Student: What surface of the target does this nanobody cover?

Tutor: A largely helical face of a bacterial carrier domain-containing protein, where a hydrophobic patch lies beside polar and charged side chains.

Student: Here are the sequences, each numbered sequentially rather than by an antibody scheme.

Target: MRLAALPLTPNGKLDRKALPAPDDSAASSQPFEAPCGEVEERLARIWSELLDLPRVGRHDDFFALGGHSLLAVRLIERMRHEDLHADVASIFTAVSLAELARATTRLKEILL

Starting nanobody: EVQLQASGGGFVQPGGSLRLSCAASGYPIEYLDVGWFRQAPGKEREFVSAIGGVRRPGTYYADSVKGRFTISRDNSKNTVYLQMNSLRAEDTATYYCAPTFKDSGGNFASEDDYWGQGTQVTVSS

The predicted pose of the binder on its target:
């Protein structure tokens, strides 16, 4: 029930056609630039799913797009499922998708 | 996985004090926005107080507890506290702590899987 209220960033869905963020308006005014490289592309997909956004650009800030500390916990979980690893501090200090991607390590797997 | 466990409830007379603890595990508390909520029998769960993590610093209180309750955080113990003073009968409830967020309407909420068992506070003669 609460989920429908969560990203009431004027309905991150209300203008699916336009990416809204009223209290985050400054961040939403950034020009879109597509993710560059596999890590950025994977992170962008994870962010878009968690934030319920149609797309995420490489200069977007997770928290400015409506993220919060609980969603960041879920982000860590999703990243680990895709063998993407970053320190918790990096997730909370990165100001863009691209910055987080640079702090993210790909662990294909530890072969035993 | 992040887990928050509330404790410190008990029986107290009106005008008394209690301190509740919300101990976190699996995640450093300084990064979490943590909220206290309470639910009396037959009533809906309501917001009590919140303390923000590094991305949203600050403390917040419901009007009904402002001036009587104080929220704080001790990162070295990975714990958030709720100091409750001047307790009244209407403060009687089960108190829960949970990771919280502020929705677009400005209301504090959490997700269902984080409510835990809570701790009982009873203010009565």
């Amino acid at each position: 029930m609460r989920l429908a209220a969560l990203p009431l960033t004027p309905n991150g869905k209300l203008d699916r056609k336009a990416l809204p963020a009223p209290d985050d308006s400054a961040a939403s005014s950034q020009p879109f630039e597509a993710p560059c490289g596999e890590v950025e592309e994977r992170l962008a997909r994870i962010w878009s799913e968690l934030l319920d956004l149609p797309r995420v650009g490489r200069h977007d800030d997770f928290f400015a797009l409506g993220g919060h500390s609980l969603l960041a916990v879920r982000l860590i979980e999703r990243m680990r499922h895709e063998d993407l690893h970053a320190d918790v501090a990096s997730i909370f200090t990165a100001v863009s998708l691209a910055e987080l991607a640079r702090a993210t390590t790909r662990l294909k797997e530890i072969l035993l | 996985e992040v887990q928050l466990q509330a404790s410190g409830g008990g029986f107290v007379q009106p005008g008394g004090s209690l301190r509740l603890s919300c101990a976190a595990s699996g995640y450093p508390i300084e990064y979490l926005d943590v909220g206290w909520f309470r639910q009396a029998p037959g009533k809906e769960r309501e917001f009590v107080s919140a303390i923000g993590g590094v991305r949203r610093p600050g403390t917040y209180y419901a009007d009904s507890v402002k001036g009587r309750f104080t929220i704080s955080r001790d990162n070295s113990k990975n714990t958030v506290y709720l100091q409750m003073n001047s307790l009244r009968a209407e403060d009687t409830a089960t108190y829960y702590c949970a990771p919280t967020f502020k929705d677009s309407g400005g209301n504090f909420a959490s997700e269902d899987d984080y409510w835990g068992q809570g701790t009982q506070v009873t203010v009565s003669s």

How do they meet?

Tutor: The binder's CDR1 covers target Val73, Ile76, Val88, Ala89 and Phe92, and hydrogen-bonds to Ser69. CDR2 reaches target Asp61, Phe63 and Phe92, while CDR3 lies over His68, Leu70 and Arg74. All structures and binding effects here are computed predictions, not measurements. Each candidate makes replacements in the binder and is compared with the baseline, the best design so far.

Student: Is predicted binding lost with Arg55 to Leu and Ser110 to Thr?

Tutor: No, it's gained, and this becomes the baseline. In CDR2, Arg55 forms a salt bridge with target Asp61 and a hydrogen bond to Phe92's backbone. Leucine gives up both, keeps touching Phe63 and Phe92, and adds His68 as the binder repositions. A nonpolar side chain plausibly suits these rings. Position 110 only grazes target Leu70 either way, though its share isn't isolated.

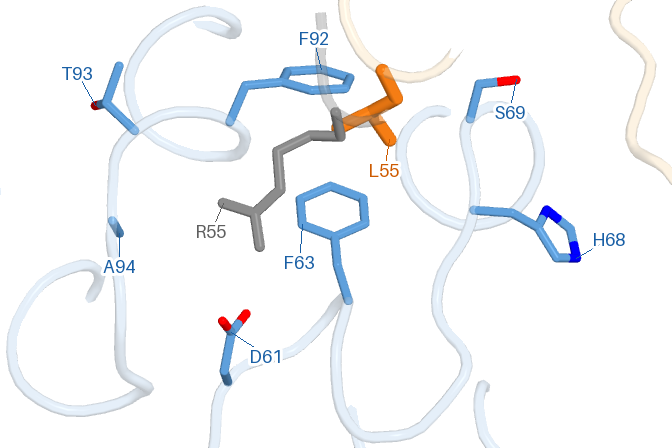
Arg55 to Leu near target Asp61, Phe63, His68 and Phe92, with the old side chain gray, the new one orange and target residues blue. The close-ups each come from a single predicted structure, whose polar contacts are dashed; the discussion ignores those that don't recur across predictions.

Student: Tag the prediction for Glu111 to Asn with Tyr114 to Glu: better, worse or tie.

Tutor: Worse. Both sit in CDR3. Asn111 loses glutamate's salt bridge to target Arg74. Glu114 makes its own, but drops tyrosine's hydrogen bonds to Arg74 and Glu77. Relocating the charge apparently doesn't cover those losses.

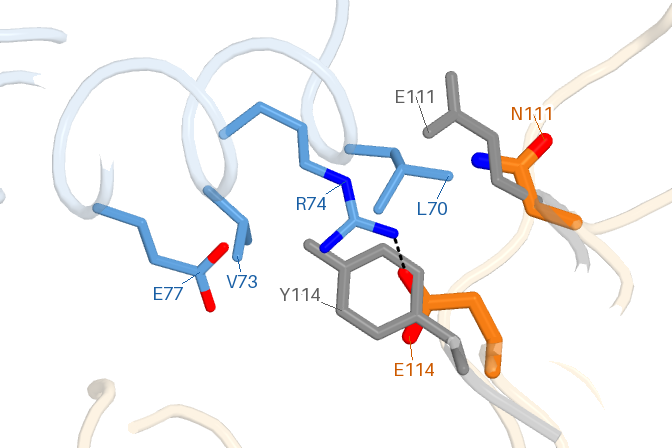
Glu111 to Asn and Tyr114 to Glu beside target Leu70, Arg74 and Glu77.

Student: With Asp33 to Asn and Tyr114 to Lys, is predicted binding stronger or weaker?

Tutor: Much weaker. Asn33, in CDR1, loses the hydrogen bond to target Ser69. Lys114 pairs with target Glu77, but leaves Leu70 and puts a positive charge beside Arg74. The binder moves, and either replacement could be responsible.

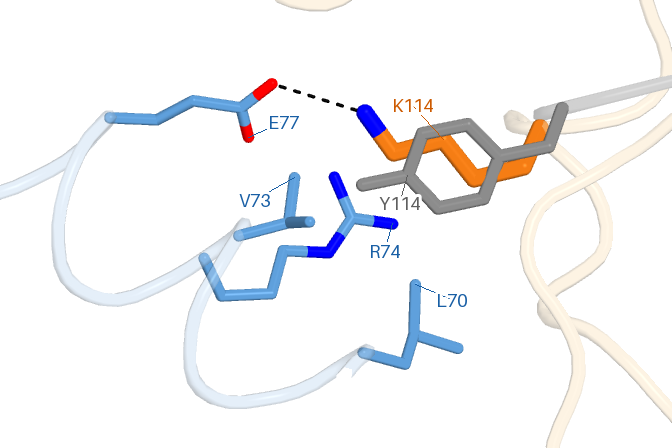
Tyr114 to Lys near target Arg74 and Glu77, with the old binder overlaid on the new pose.

Student: Do Gly26 to Thr and Tyr31 to Met improve predicted binding?

Tutor: No, they make it far worse. In CDR1, Gly26's backbone hydrogen bond to target Arg80 disappears. Met31 keeps target Phe92 but trades Val88 and Ala89 for Leu3 and Leu6, as the binder slides and loses its bond to Ser69. Glycine's backbone freedom and tyrosine's broad ring may both help seat this loop.

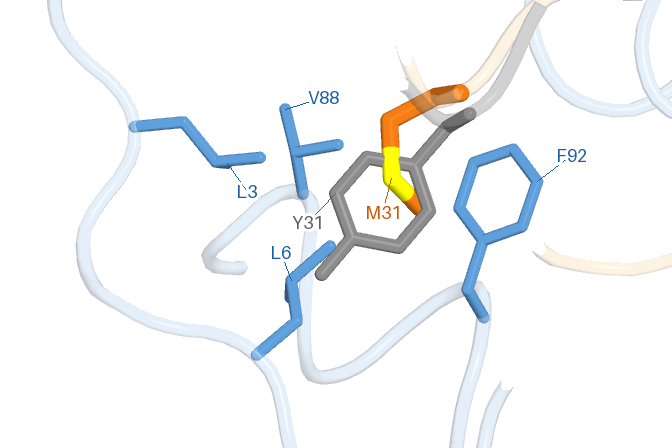
Tyr31 to Met among target Leu3, Leu6, Val88 and Phe92.

Student: Do Gly26 to Gln and Tyr31 to Leu improve modelled complementarity?

Tutor: No, predicted binding worsens. The bond to target Arg80 goes again. Leu31 touches target Leu3 and Phe92, while binder residues 27, 28 and 31 all leave Val88. New contacts with the target's Leu8 and Leu14 don't appear to compensate.

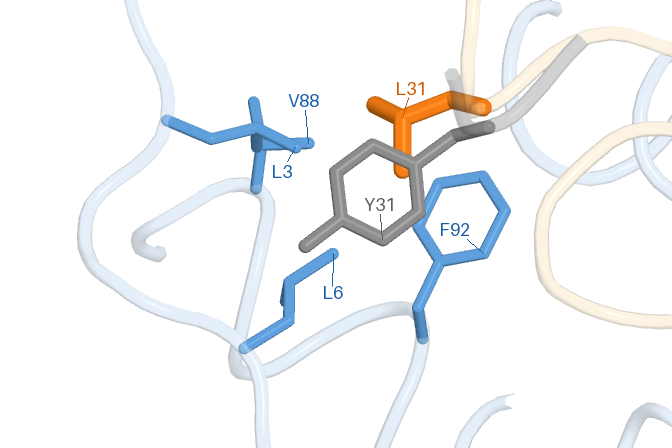
Tyr31 to Leu among target Leu3, Leu6, Val88 and Phe92.

Student: Is predicted binding lost with Phe101 to Tyr and Tyr114 to Leu?

Tutor: No, it's about preserved, so the baseline stands. CDR3's ring at 101 rests against target His68 and Leu70 either way. Leu114 loses tyrosine's hydrogen bonds but still covers target Leu70 and Arg74. Nonpolar bulk may matter most there, unless the two replacements offset each other.

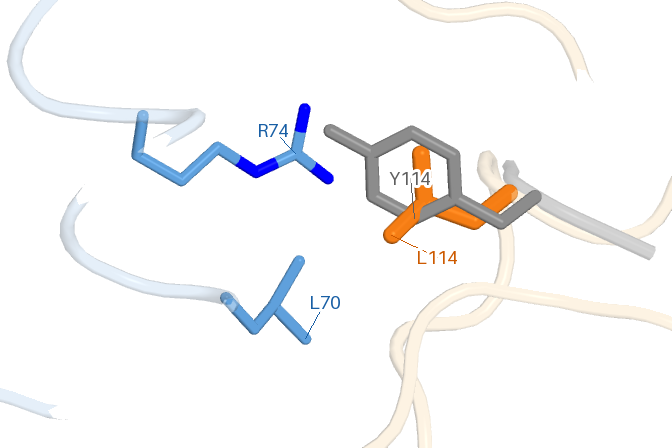
Tyr114 to Leu against target Leu70 and Arg74.

Student: Better, worse or tie in the predictions for Tyr31 to Phe with Arg56 to Gly?

Tutor: Better, and both carry forward. Phe31 retains target Val88, Ala89 and Phe92 and adds Leu6; shedding the hydroxyl may suit that oily pocket. Position 56 has no lasting contact before or after, but its CDR2 neighbors Val54 and Pro57 now reach target Leu14 and Lys13. Glycine may let the loop settle, so credit is uncertain.

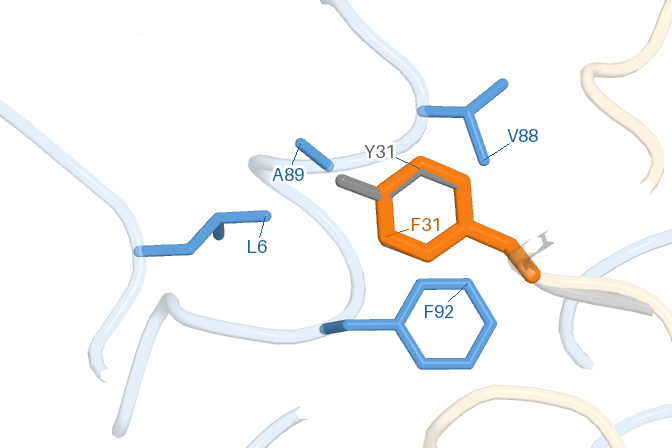
Tyr31 to Phe among target Leu6, Val88, Ala89 and Phe92.

Student: Pick the word for predicted binding with Pro28 to Ala and Val54 to Leu: stronger or weaker?

Tutor: Weaker, by a lot. Ala28 loses proline's contact with target Val88 and may loosen CDR1. Leu54 keeps target Leu14, adding a backbone hydrogen bond to it and contact with Leu3, while binder Pro57 leaves Lys13. Extra contacts in one place don't guarantee a better interface.

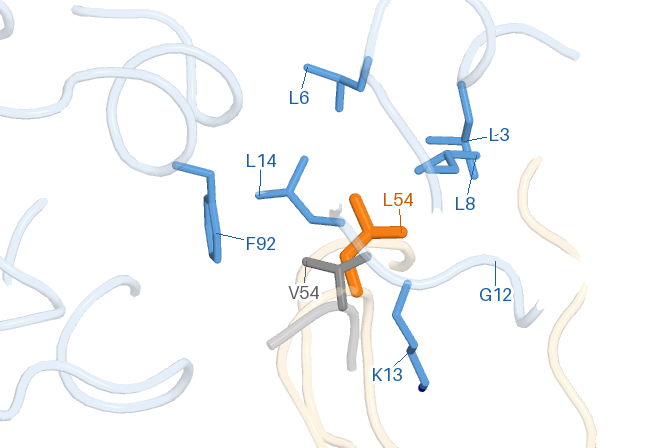
Val54 to Leu near target Leu3, Lys13 and Leu14.

Student: Do Leu32 to Met and Phe101 to Tyr improve predicted binding?

Tutor: Yes, and this is the new baseline. In CDR1, Leu32 only brushes target Val73, whereas the longer, flexible methionine settles against it. Tyr101 keeps target His68 and Leu70. Better filling at 32 is a reasonable inference, though methionine isn't tested alone.

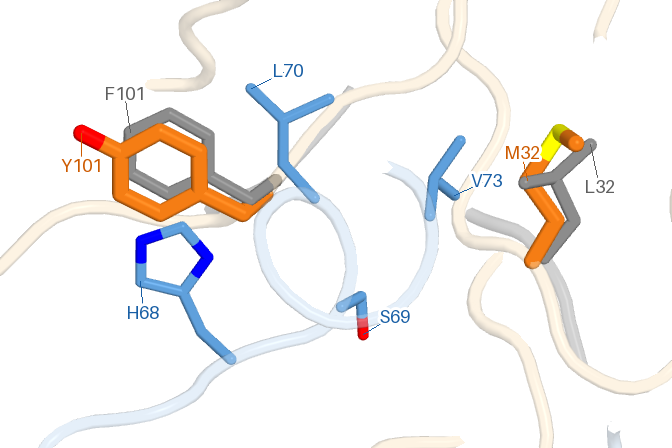
Leu32 to Met and Phe101 to Tyr near target His68, Leu70 and Val73.

Student: Do Thr110 to Lys and Tyr114 to Asp improve the modelled fit?

Tutor: No, predicted binding worsens sharply, and the binder can't be placed reliably. New contacts are therefore unknown. Thr110 is peripheral, but baseline Tyr114 spans target Leu70, Arg74 and Glu77, which a short acid probably can't cover.

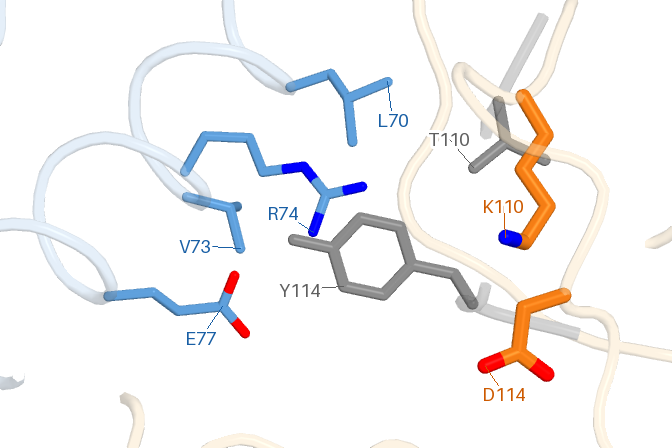
Thr110 to Lys and Tyr114 to Asp, overlaid on the baseline pose near target Leu70, Arg74 and Glu77.

Student: Is predicted binding lost with Pro28 to Tyr and Asp33 to Phe?

Tutor: Yes, it declines steeply. Tyr28 keeps target Val88, adds Ile76 and hydrogen-bonds to Arg80. Phe33 holds target Ser69 only through its backbone. The binder shifts, breaking the backbone bonds from its framework Val2 to Glu77 and its Gly26 to Arg80. Two new rings may crowd the loop.

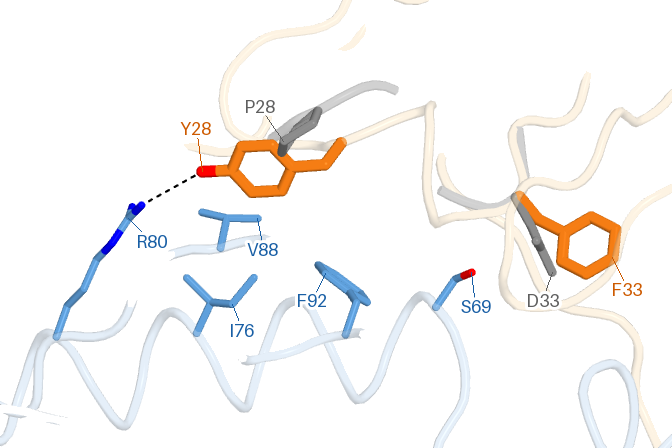
Pro28 to Tyr and Asp33 to Phe near target Ser69, Ile76, Arg80 and Val88.

Student: How would you tag the prediction for Phe31 to Asn with Met32 to Arg?

Tutor: Far worse, with no trustworthy binding geometry. The baseline residues cover target Leu6, Val73, Val88, Ala89 and Phe92. Burying an amide and a charge against that hydrophobic surface is probably costly.

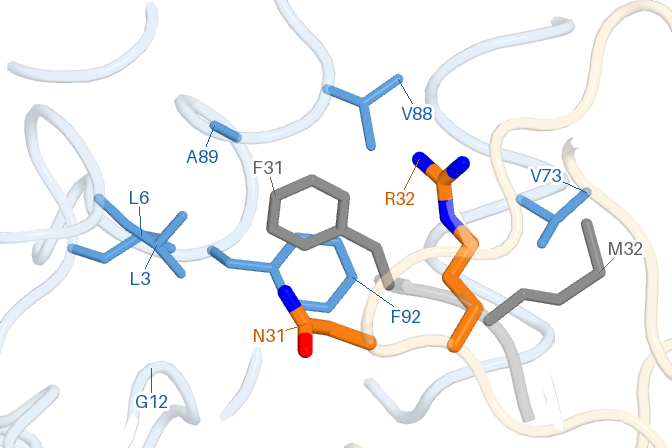
Phe31 to Asn and Met32 to Arg, overlaid on the baseline pose near target Val73, Val88 and Phe92.

Student: Stronger or weaker predicted binding with Pro57 to Ser and Asp113 to Leu?

Tutor: Neither; about equal, so neither replacement is kept. Ser57 makes only a glancing contact with target Lys13, and CDR3's Leu113 gives up a salt bridge to target Arg74. Both contacts seem dispensable, the bridge perhaps because binder Glu111 also pairs with Arg74.

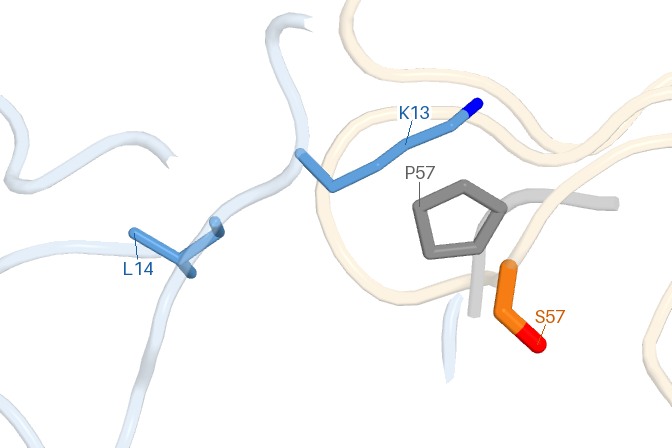
Pro57 to Ser beside target Lys13 and Leu14.

Student: Do Tyr27 to Met and Met32 to Phe improve predicted binding?

Tutor: No, they're roughly neutral, and the baseline stays. Met27 retains tyrosine's contacts with target Val73, Ile76 and Val88 and adds Phe92, while Phe32 still meets Val73. These CDR1 positions appear to accept different large hydrophobic side chains.

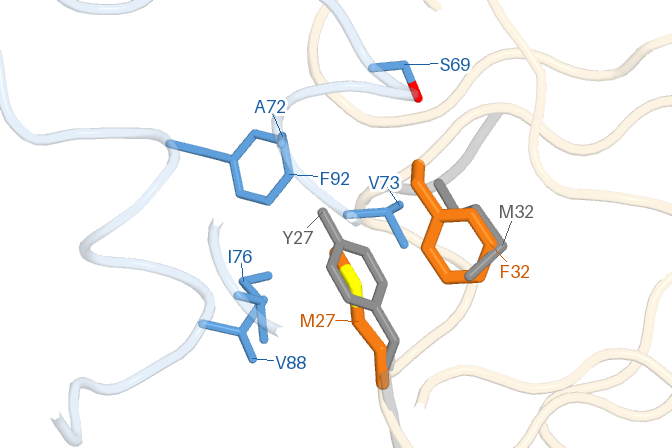
Tyr27 to Met and Met32 to Phe near target Val73, Ile76, Val88 and Phe92.

Student: Do Phe31 to Pro and Leu55 to Glu improve modelled complementarity?

Tutor: No, predicted binding worsens. Of phenylalanine's target partners, Pro31 keeps only Phe92. Glu55 leaves target Phe63 and Ser69 and hardly reaches Phe92. Both strip nonpolar cover from around that ring, which probably explains the decline.

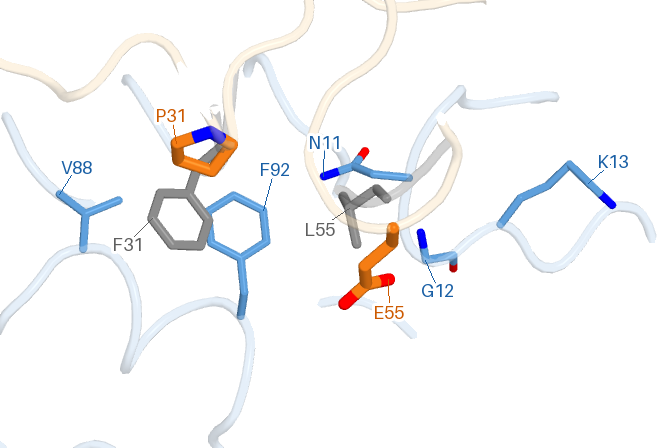
Phe31 to Pro and Leu55 to Glu near target Val88 and Phe92.

Student: Is predicted binding lost with Leu55 to Arg and Phe108 to Leu?

Tutor: Yes, it falls heavily. Arg55 touches target Phe63 and Phe92 without regaining the Asp61 salt bridge, and the binder moves off Leu6, Lys13 and Leu14. Position 108 goes from no stable contact to skimming target Ala4. This fits a preference for leucine at 55, although Phe108 might support CDR3's shape.

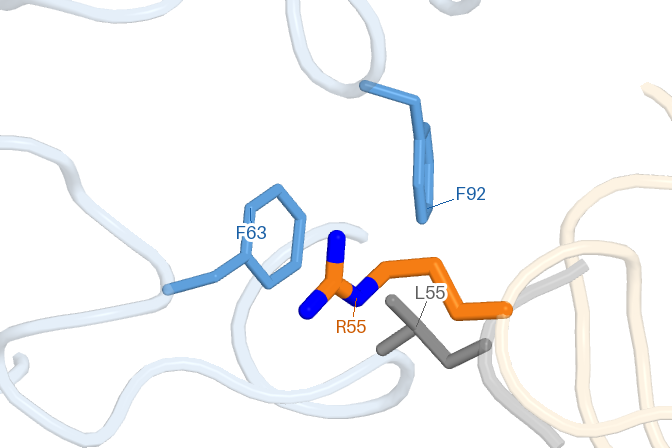
Leu55 to Arg against target Phe63 and Phe92.

Student: Tag the prediction for Tyr27 to Val with Glu111 to Arg.

Tutor: Worse. The smaller Val27 keeps target Ile76 but loses Val73 and Val88. Arg111 turns a salt bridge with target Arg74 into a meeting of like charges. Lost coverage and repulsion could both contribute.

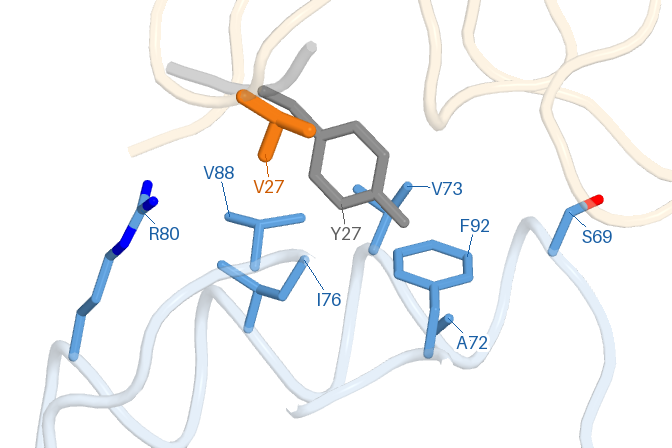
Tyr27 to Val near target Val73, Ile76 and Val88.

Student: With Thr100 to Asn and Tyr114 to Ser, is predicted binding stronger or weaker?

Tutor: Weaker. CDR3's position 100 stays at the fringe of target Ser69 and Leu70. Ser114 hydrogen-bonds to target Arg74 but leaves Leu70 and Glu77, and binder Asp113 loses its salt bridge. A hydroxyl alone seems a poor substitute for tyrosine's bulk.

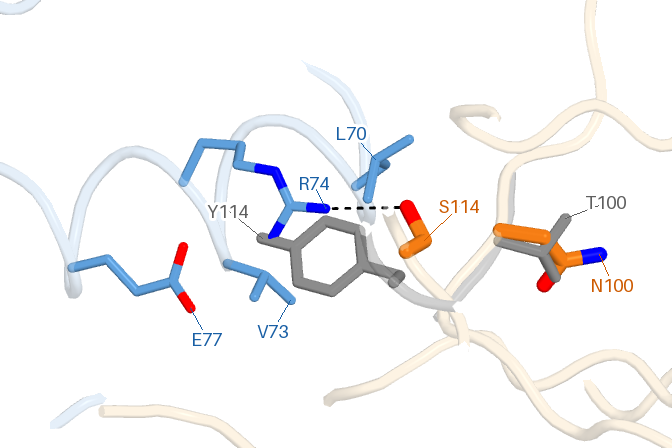
Thr100 to Asn and Tyr114 to Ser near target Leu70, Arg74 and Glu77.

Student: Which design is best overall?

Tutor: The one carrying Tyr31 to Phe, Leu32 to Met, Arg55 to Leu, Arg56 to Gly, Phe101 to Tyr and Ser110 to Thr. It is predicted to bind far better than the start, with a confidently modelled interface.

Its sequence: EVQLQASGGGFVQPGGSLRLSCAASGYPIEFMDVGWFRQAPGKEREFVSAIGGVLGPGTYYADSVKGRFTISRDNSKNTVYLQMNSLRAEDTATYYCAPTYKDSGGNFATEDDYWGQGTQVTVSS

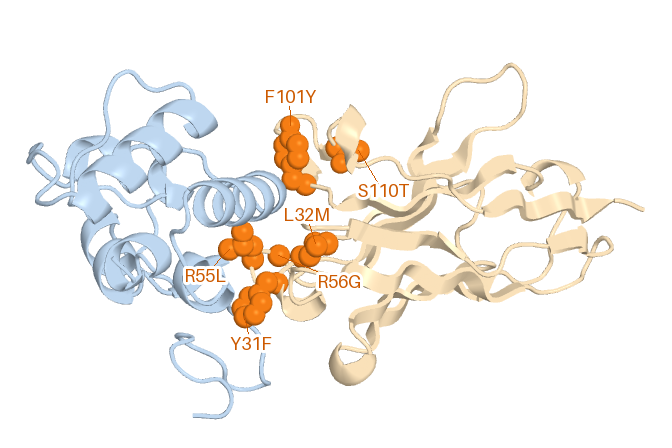
The final complex, with the target pale blue, the binder pale orange and side chains differing from the start as orange spheres.

Student: So what does this target want from a binder?

Tutor: Since replacements come in pairs, individual preferences are inferences. The predictions favor hydrophobic cover over target Val73, Ile76, Val88, Ala89 and Phe92: phenylalanine at binder position 31, large nonpolar or aromatic side chains at 27 and 32, and leucine at 55, reaching Phe63. They favor keeping the binder's Gly26 and Pro28 in CDR1, and Asp33 for target Ser69.

In CDR3, they favor a ring at 101 against target His68 and Leu70, glutamate at 111 for Arg74, and tyrosine or perhaps leucine at 114. Binder positions 57 and 113 look tolerant. They disfavor charged or small polar side chains on the hydrophobic patch, shrinking 27, 31 or 114, and positive charge beside target Arg74.